The starting design was a 67-residue miniprotein of three helices and one strand, modelled against a bacterial DUF1937 domain-containing protein.

Target sequence: MESITLGGVTVVMANRTYVYVAGPYMGQKRLHDFRDYEEIDRNISRAREAAAFLANSNVPYFCPHLNSAHFEVITPNVKPEYWYQMDIELLKPASAILLLGGWEDSKGTLKEIEVARELHIPVFYPEERDELVEWWKEGFF

Starting binder sequence: SLKRFMRRIRKIVAKGGNTQAQKDDLLLQMLQYGDKNGITVKLYPSNEKALQSAERAIARFKRLRAQ

Computed backbone of the complex, before any changes:
């Protein structure tokens, strides 16, 4: 990514990479201080459906839900900050964010939106996924 | 490459003395580079004069691309 400010216009230029899929992962409910793994799996399934939509549209994607699906149970000593920081580093080069349903209630997703806005990464809401595909295919404006 | 292209643009800007027309032309060059090379280009004007500059560059870009 390259940028310059010229005559009060900030120009941001970036190679095309992929669409970052963002949405809730951890459930909103607690079950005896344990994670609700059924809700986690539903969130992963929602993310997988969005990733499949992008793949079927020939739009490259990165989906953290699929990269580390259910890893919390097999990496017990890994702190949540490790996943957050890794995912932020993978968001930074992305060409756009596609949000999943429930994004409004996800603290992690809201932080990703903040980063995207700071980096001038376009944000597409769940109902805008067809617009995202058209935008990707046009490649410009 | 994008880094080499932007190095050239930065060199021109660093020399200073650019008129508004020259600044508009540099914006157009960046739009055209992005179009040719599959690079996303976003313009963020900070004031009314900058907005008009960006709008002029985008309008020229669209006319030239339509030909």
């Amino acid at each position: 990514m390259e940028s310059i400010t010229l005559g009060g216009v900030t120009v941001v230029m970036a190679n095309r990479t992929y669409v970052y899929v963002a949405g809730p992962y951890m459930g909103q409910k607690r079950l005896h201080d344990f994670r609700d793994y059924e809700e986690i799996d539903r969130n992963i399934s929602r993310a997988r459906e969005a990733a499949a939509f992008l793949a079927n549209s020939n739009v490259p994607y990165f989906c953290p839900h699929l990269n580390s699906a259910h890893f919390e149970v097999i990496t017990p000593n890994v702190k949540p900050e490790y996943w957050y920081q890794m995912d932020i580093e993978l968001l930074k080069p992305a060409s756009a964010i596609l949000l999943l349903g429930g994004w409004e209630d996800s603290k992690g997703t809201l932080k990703e939106i903040e980063v995207a806005r700071e980096l001038h990464i376009p944000v597409f809401y769940p109902e805008e996924r067809d617009e995202l595909v058209e935008w990707w295919k046009e490649g410009f404006f | 490459s994008l880094k080499r292209f932007m190095r050239r643009i930065r060199k021109i800007v660093a020399k200073g003395g650019n008129t508004q027309a020259q600044k508009d032309d540099l914006l157009l060059q960046m739009l055209q580079y992005g179009d040719k090379n599959g690079i996303t280009v976003k313009l963020y004007p900070s004031n009314e004069k900058a907005l008009q500059s960006a709008e002029r560059a985008i309008a020229r870009f669209k006319r030239l691309r339509a030909q």

The binder's strand paired with the target's through backbone hydrogen bonds to Thr10, Val12 and Ala14. Its first two helices covered a hydrophobic patch formed by the target's Ile4, Leu6, Val9, Val11 and Met13, and its third reached the target's Gly8 and Phe141. Every structure and binding effect here came from computation, not experiment. Each variant was made from, and compared with, the best design so far, called the template.

## Variant 1: positions 6 and 10

The binder received phenylalanine in place of Met6, which lay against the target's Glu2, Ile4 and Met13, and lysine in place of Arg10, which formed a salt bridge with the target's Glu2 and a hydrogen bond to its Ser3 backbone. After these mutations, predicted affinity matched the template's. The ring kept methionine's partners and added Ser3, while lysine only grazed the target. Either the salt bridge mattered little or the ring offset its loss.

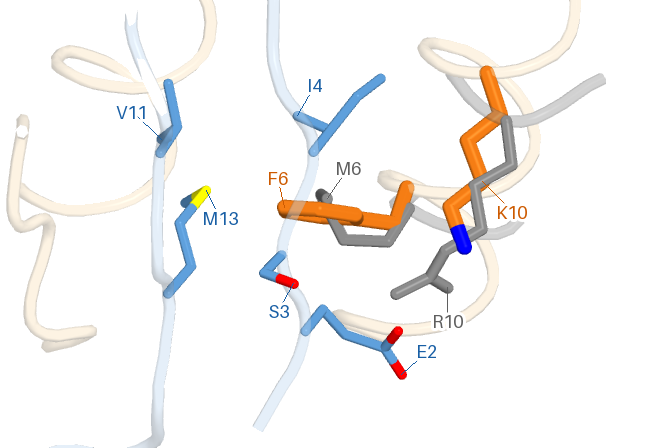
Phenylalanine for Met6 and lysine for Arg10 near the target's Glu2, Ile4 and Met13, with old side chains gray, new ones orange and target residues blue. These views use one predicted model apiece and draw its polar contacts as dashes; a bond that most other predictions lack is treated as absent in the text.

## Variant 2: position 61

Alanine went in place of the binder's Phe61, which touched the target's Phe141. The affinity prediction came back flat. Alanine still reached Phe141, as the binder's Lys62 now did, so the large ring seemed dispensable.

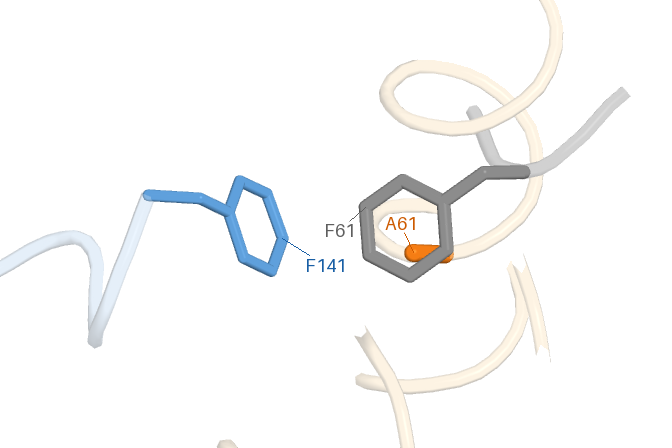
Alanine for Phe61 beside the target's Phe141.

## Variant 3: positions 2 and 61

This binder had tryptophan in place of Leu2, which met the target's Glu2 and Met13, and asparagine in place of Phe61, the neighbor of the target's Phe141. Predicted binding strength seemed level with the template's. Tryptophan added the target's Met1, while asparagine made no lasting contact. Both sites may simply have been tolerant.

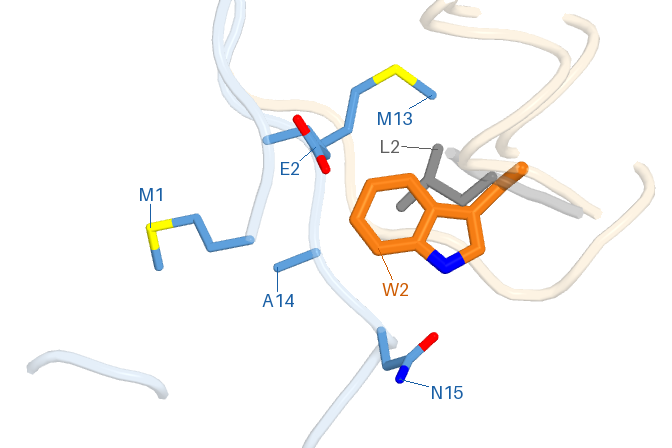
Tryptophan for Leu2 near the target's Met1, Glu2 and Met13, with the old binder laid onto the new pose.

## Variant 4: position 44

Consider phenylalanine in place of the binder's Tyr44, which paired with the target's Thr10, touched Val12 and His120, and hydrogen-bonded to the His120 backbone. It left modelled binding about the same. Only the bond to His120 disappeared, suggesting that the hydroxyl contributed little.

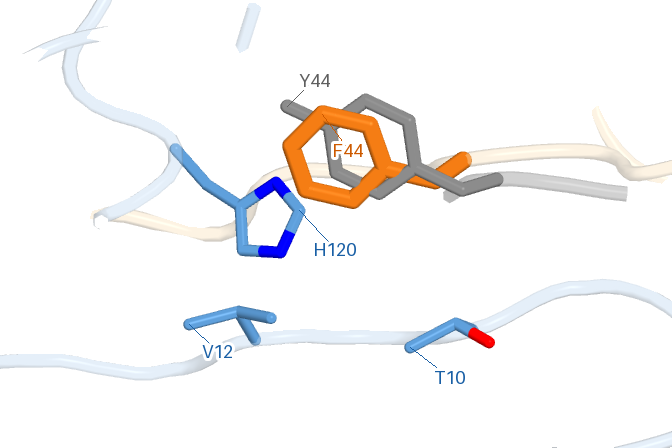
Phenylalanine for Tyr44 among the target's Thr10, Val12 and His120.

## Variant 5: position 3

Histidine went in place of the binder's Lys3, which only brushed the target's Glu2. Afterward, the binder was predicted to equal the template in affinity. Histidine hydrogen-bonded to Glu2, but such a bond, competing with water at an interface's edge, probably earns little.

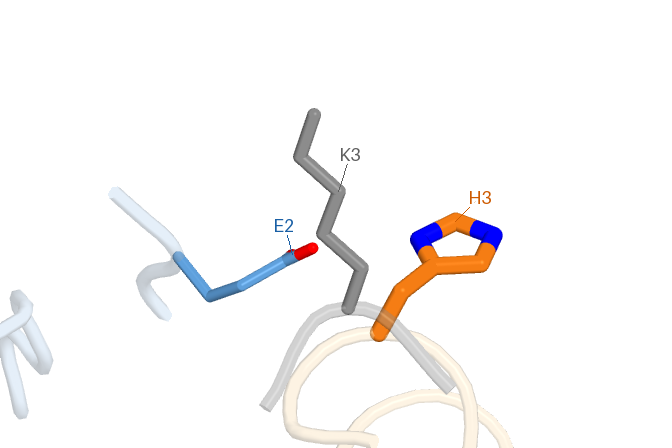
Histidine for Lys3 beside the target's Glu2.

## Variant 6: position 42

Asparagine went in place of the binder's Lys42, whose contact was a backbone pairing with the target's Val12. Computed affinity rose, and this variant became the template. Asparagine kept the pairing, hydrogen-bonded to the target's Trp135 and lay against Phe141. The binder's Thr40, Val41 and Ile58 also gained contacts with the target's Trp135, Gly139 and Phe140, respectively. The short amide apparently helped secure the target's C-terminal end.

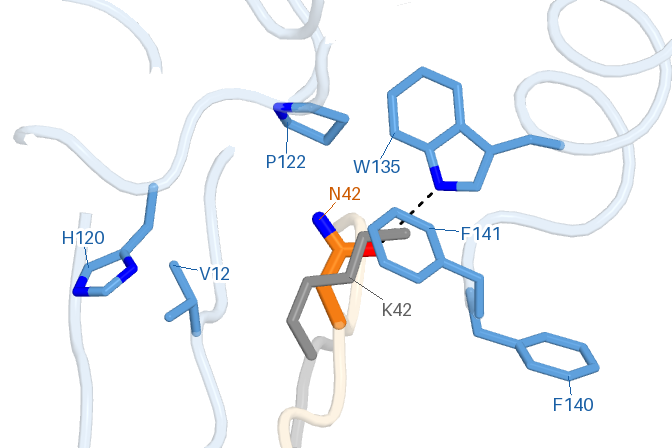
Asparagine for Lys42 near the target's Val12, Trp135 and Phe141.

## Variant 7: positions 27 and 61

The binder took tyrosine in place of both Leu27, which rested on the target's Leu6 and Val9, and Phe61, now against the target's Phe140. Predicted binding seemed far weaker than the template's, and no reliable complex emerged. A bulky, polar-tipped ring may have crowded the patch at position 27, though this pair alone could not assign blame.

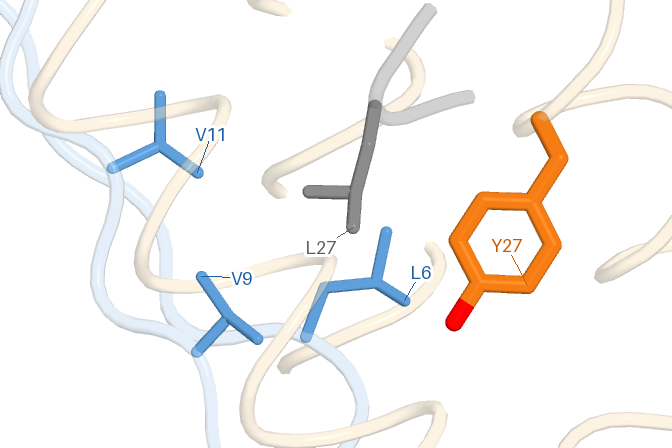
Tyrosine for Leu27 near the target's Leu6, Val9 and Val11, with the variant laid onto the earlier pose.

## Variant 8: position 39

Consider threonine in place of the binder's Ile39, which sat against the target's Met13 and Ala14. It worsened predicted binding. The binder adopted a different pose, with threonine merely skimming the target's Gly8. The contacts did not explain the move.

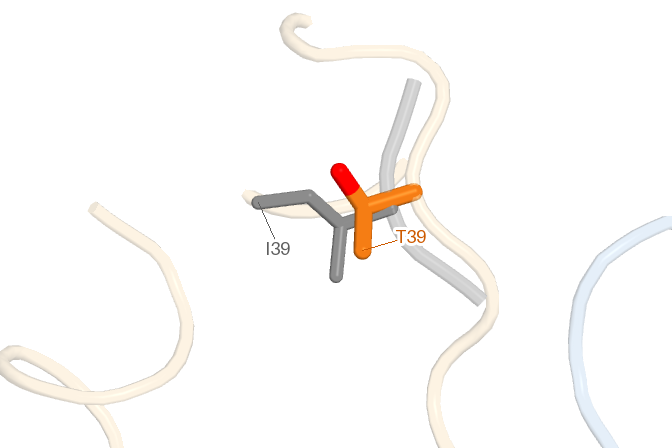
Threonine for Ile39, with the old binder laid onto the new pose and no target residue close enough to draw.

## Variant 9: position 6

Glutamine went in place of the binder's Met6, which touched the target's Glu2, Ile4 and Met13. After this mutation, expected affinity stayed on a par with the template's. Glutamine kept only Ile4, which the binder's Ile9 and Arg10 now reached as its Val13 and Met30 withdrew. This reshuffling may have absorbed the change.

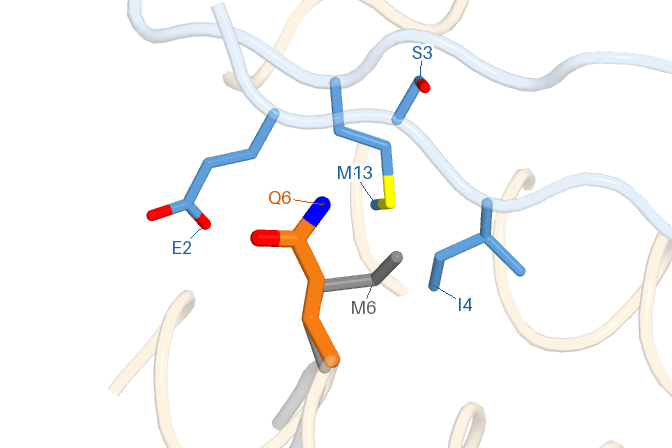
Glutamine for Met6 near the target's Glu2, Ile4 and Met13.

## Variant 10: position 61

Tyrosine went in place of the binder's Phe61, beside the target's Phe140, this time alone. The computed affinity held steady, and tyrosine kept that contact. This pointed to the mutation at position 27 as the likelier problem in variant 7.

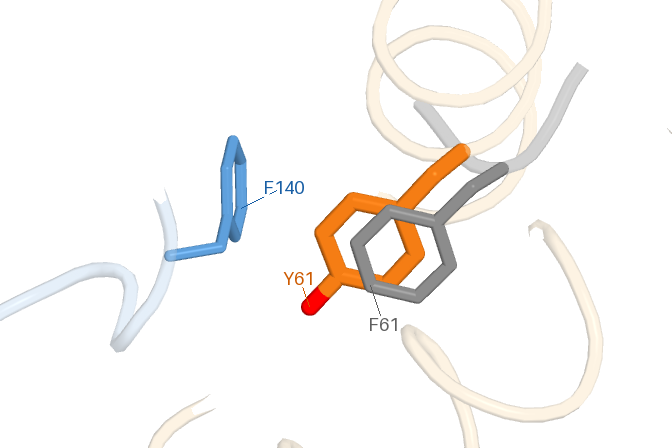
Tyrosine for Phe61 beside the target's Phe140.

## Variant 11: positions 3 and 33

The binder received glutamate in place of Lys3, which grazed the target's Glu2, and phenylalanine in place of Tyr33, which leaned on the target's Met13. Modelled binding strength fell far below the template's, with no dependable placement. Repulsion from Glu2 or the missing hydroxyl could have been responsible; neither mutation was tested alone.

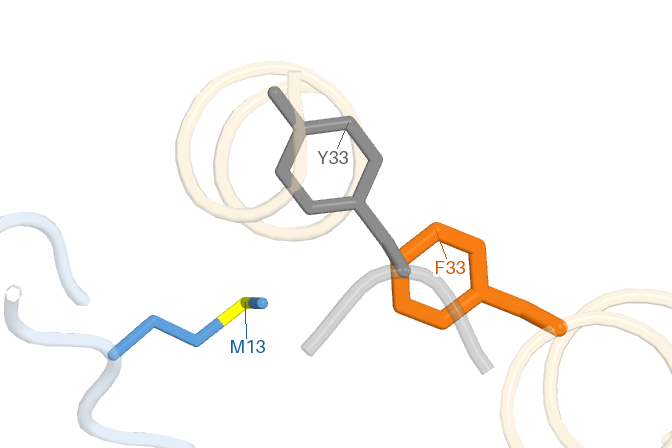
Phenylalanine for Tyr33 near the target's Met13, with the variant laid onto the earlier pose.

## Variant 12: position 5

Consider tryptophan in place of the binder's Phe5, which covered the target's Met13. It left predicted binding essentially unchanged. Tryptophan touched the same residue, so either aromatic ring seemed to suit methionine's flexible, nonpolar side chain.

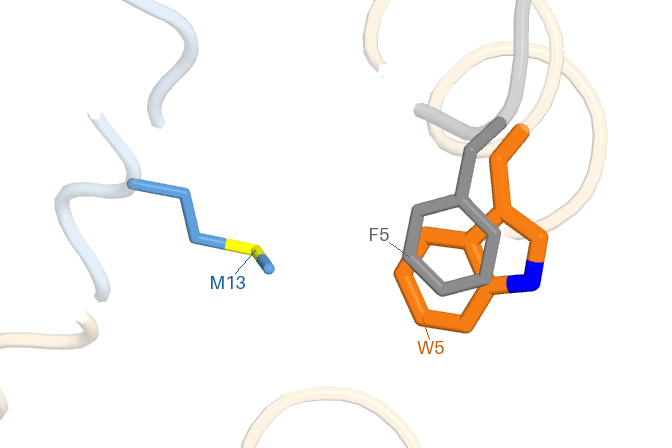
Tryptophan for Phe5 beside the target's Met13.

## Variant 13: positions 23 and 46

This binder had isoleucine in place of Lys23, which touched the target's Leu6, and aspartate in place of Ser46, which hydrogen-bonded to the target's Gly8 backbone. After these mutations, it showed a predicted gain in affinity and became the template. Isoleucine reached both Leu6 and Gly7, and the binder's Met30 also met Leu6. Aspartate kept the backbone pairing and nestled against Gly8, losing serine's additional hydrogen bond. Better hydrophobic cover of Leu6 was a plausible reason, but neither mutation could be credited alone.

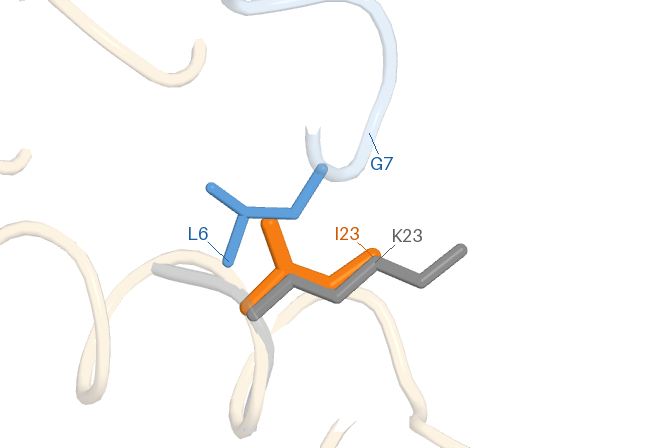
Isoleucine for Lys23 beside the target's Leu6 and Gly7.

## Variant 14: position 39

Threonine in place of the binder's Ile39, still against the target's Met13 and Ala14, was tried on the new template. Computed affinity went up, and the mutation was carried forward. Threonine kept both contacts and hydrogen-bonded to the target's Asn15. It is branched like isoleucine, which suits a strand, and adds a hydroxyl. Given variant 8, its benefit seemed to depend on the rest of the binder holding the pose, perhaps through Ile23 and Asp46.

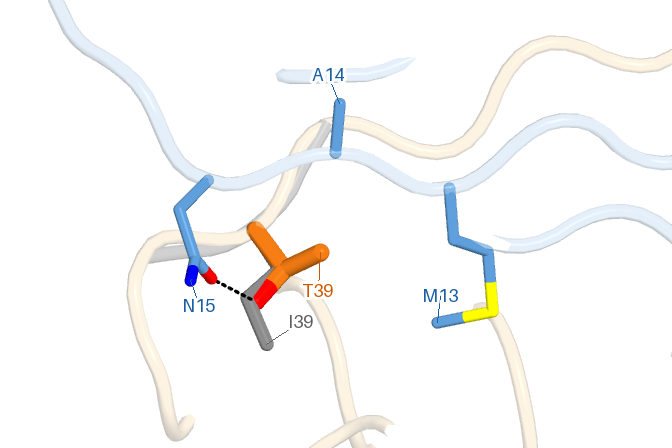
Threonine for Ile39 beside the target's Met13, Ala14 and Asn15.

## Variant 15: position 42

Alanine went in place of the binder's Asn42, which paired with the target's Val12, hydrogen-bonded to Trp135 and touched both Trp135 and Phe141. Predicted binding seemed much weaker than the template's. Alanine retained Val12 and Phe141 but lost Trp135 entirely, suggesting that reaching this tryptophan was central to asparagine's value.

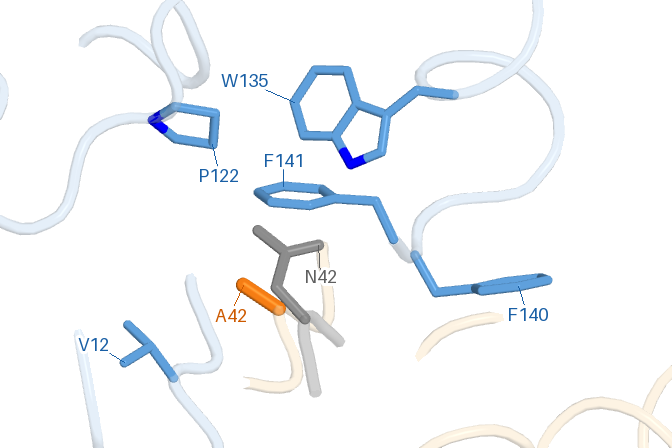
Alanine for Asn42 near the target's Val12, Trp135 and Phe141.

## Variant 16: position 39

Consider asparagine in place of the binder's Thr39, which touched the target's Met13 and Ala14 and hydrogen-bonded to Asn15. It sharply worsened predicted binding, leaving no trustworthy pose. Polarity alone was apparently insufficient: asparagine lacks the branching next to the backbone that helps threonine and isoleucine favor a strand.

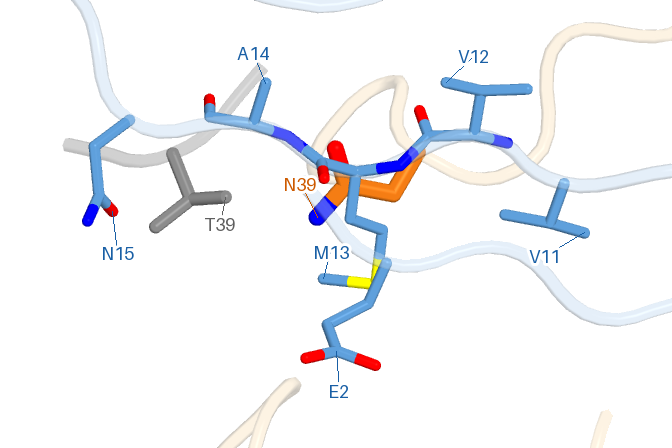
Asparagine for Thr39 near the target's Met13, Ala14 and Asn15, with the variant laid onto the earlier pose.

## Variant 17: position 5

Glutamate went in place of the binder's Phe5, the ring over the target's Met13. Afterward, the binder showed a predicted loss in affinity relative to the template. Glutamate found no stable partner, and the binder's Met6 also left Met13. A charged group probably could not supply the nonpolar cover that both aromatic rings had given.

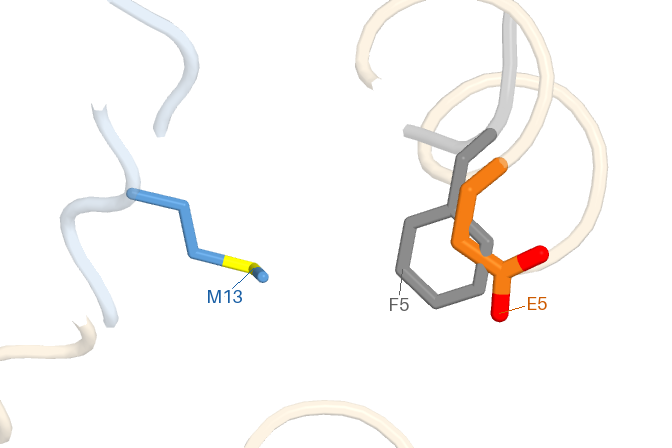
Glutamate for Phe5 near the target's Met13.

## Variant 18: positions 6 and 43

The binder took phenylalanine in place of Met6, which met the target's Glu2, Ile4 and Met13, and lysine in place of Leu43, which lay on the target's Val9 and Val11 and made a backbone hydrogen bond with Phe141. Computed affinity dropped steeply, and the binder could not be placed with confidence. Burying a charge against two valines was the likelier cause, since Phe6 had been tolerated in variant 1, although in a different background.

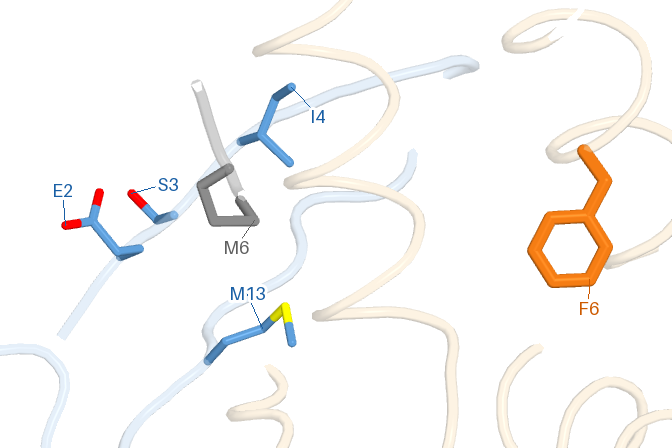
Phenylalanine for Met6 near the target's Glu2, Ile4 and Met13, with the variant laid onto the earlier pose.

## Variant 19: position 42

Threonine went in place of the binder's Asn42, the partner of the target's Val12, Trp135 and Phe141. Modelled binding seemed far weaker than the template's. Like alanine, threonine kept Val12 and Phe141 but missed Trp135, and the binder's Leu43 and Tyr44 lost their contacts with Phe141. Its hydroxyl was probably too close to the backbone to replace the amide.

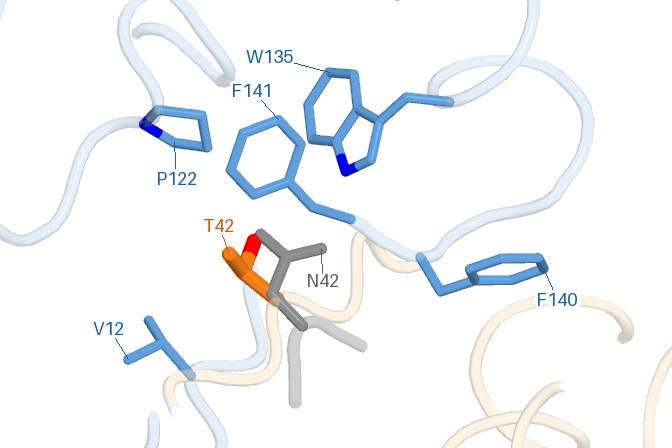
Threonine for Asn42 near the target's Val12, Trp135 and Phe141.

## What the target wanted

The best design was variant 14, carrying Ile23, Thr39, Asn42 and Asp46. It was predicted to bind far better than the starting design, with a confidently modelled interface.

Final binder sequence: SLKRFMRRIRKIVAKGGNTQAQIDDLLLQMLQYGDKNGTTVNLYPDNEKALQSAERAIARFKRLRAQ

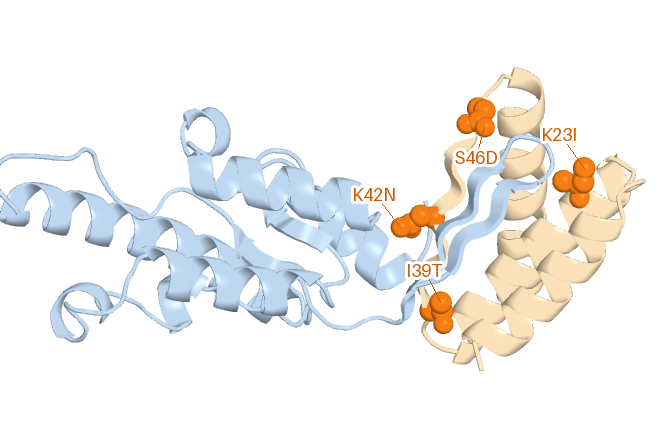
The final complex, with the target pale blue, the binder pale orange and side chains that differ from the start as orange spheres.

The predictions favored a binder strand paired with the target's Thr10, Val12 and Ala14 on one side and its Gly139 and Phe141 on the other. Binder position 42 needed asparagine, reaching the target's Trp135; lysine, alanine and threonine all fared worse. Position 39 favored threonine, bonded to the target's Asn15, but only once Ile23 and Asp46 had been introduced together around the target's Leu6 and Gly8.

The models also favored nonpolar cover for the target's hydrophobic patch: an aromatic ring at binder position 5 over Met13, with the binder's Leu27, Met30 and Leu43 over the neighboring residues. Binder positions 2, 6, 10, 44 and 61 tolerated the substitutions tried in at least one setting. The predictions argued against glutamate at 5 and asparagine at 39 and, less certainly because they came in pairs, against tyrosine at 27, lysine at 43, and glutamate at 3 combined with phenylalanine at 33.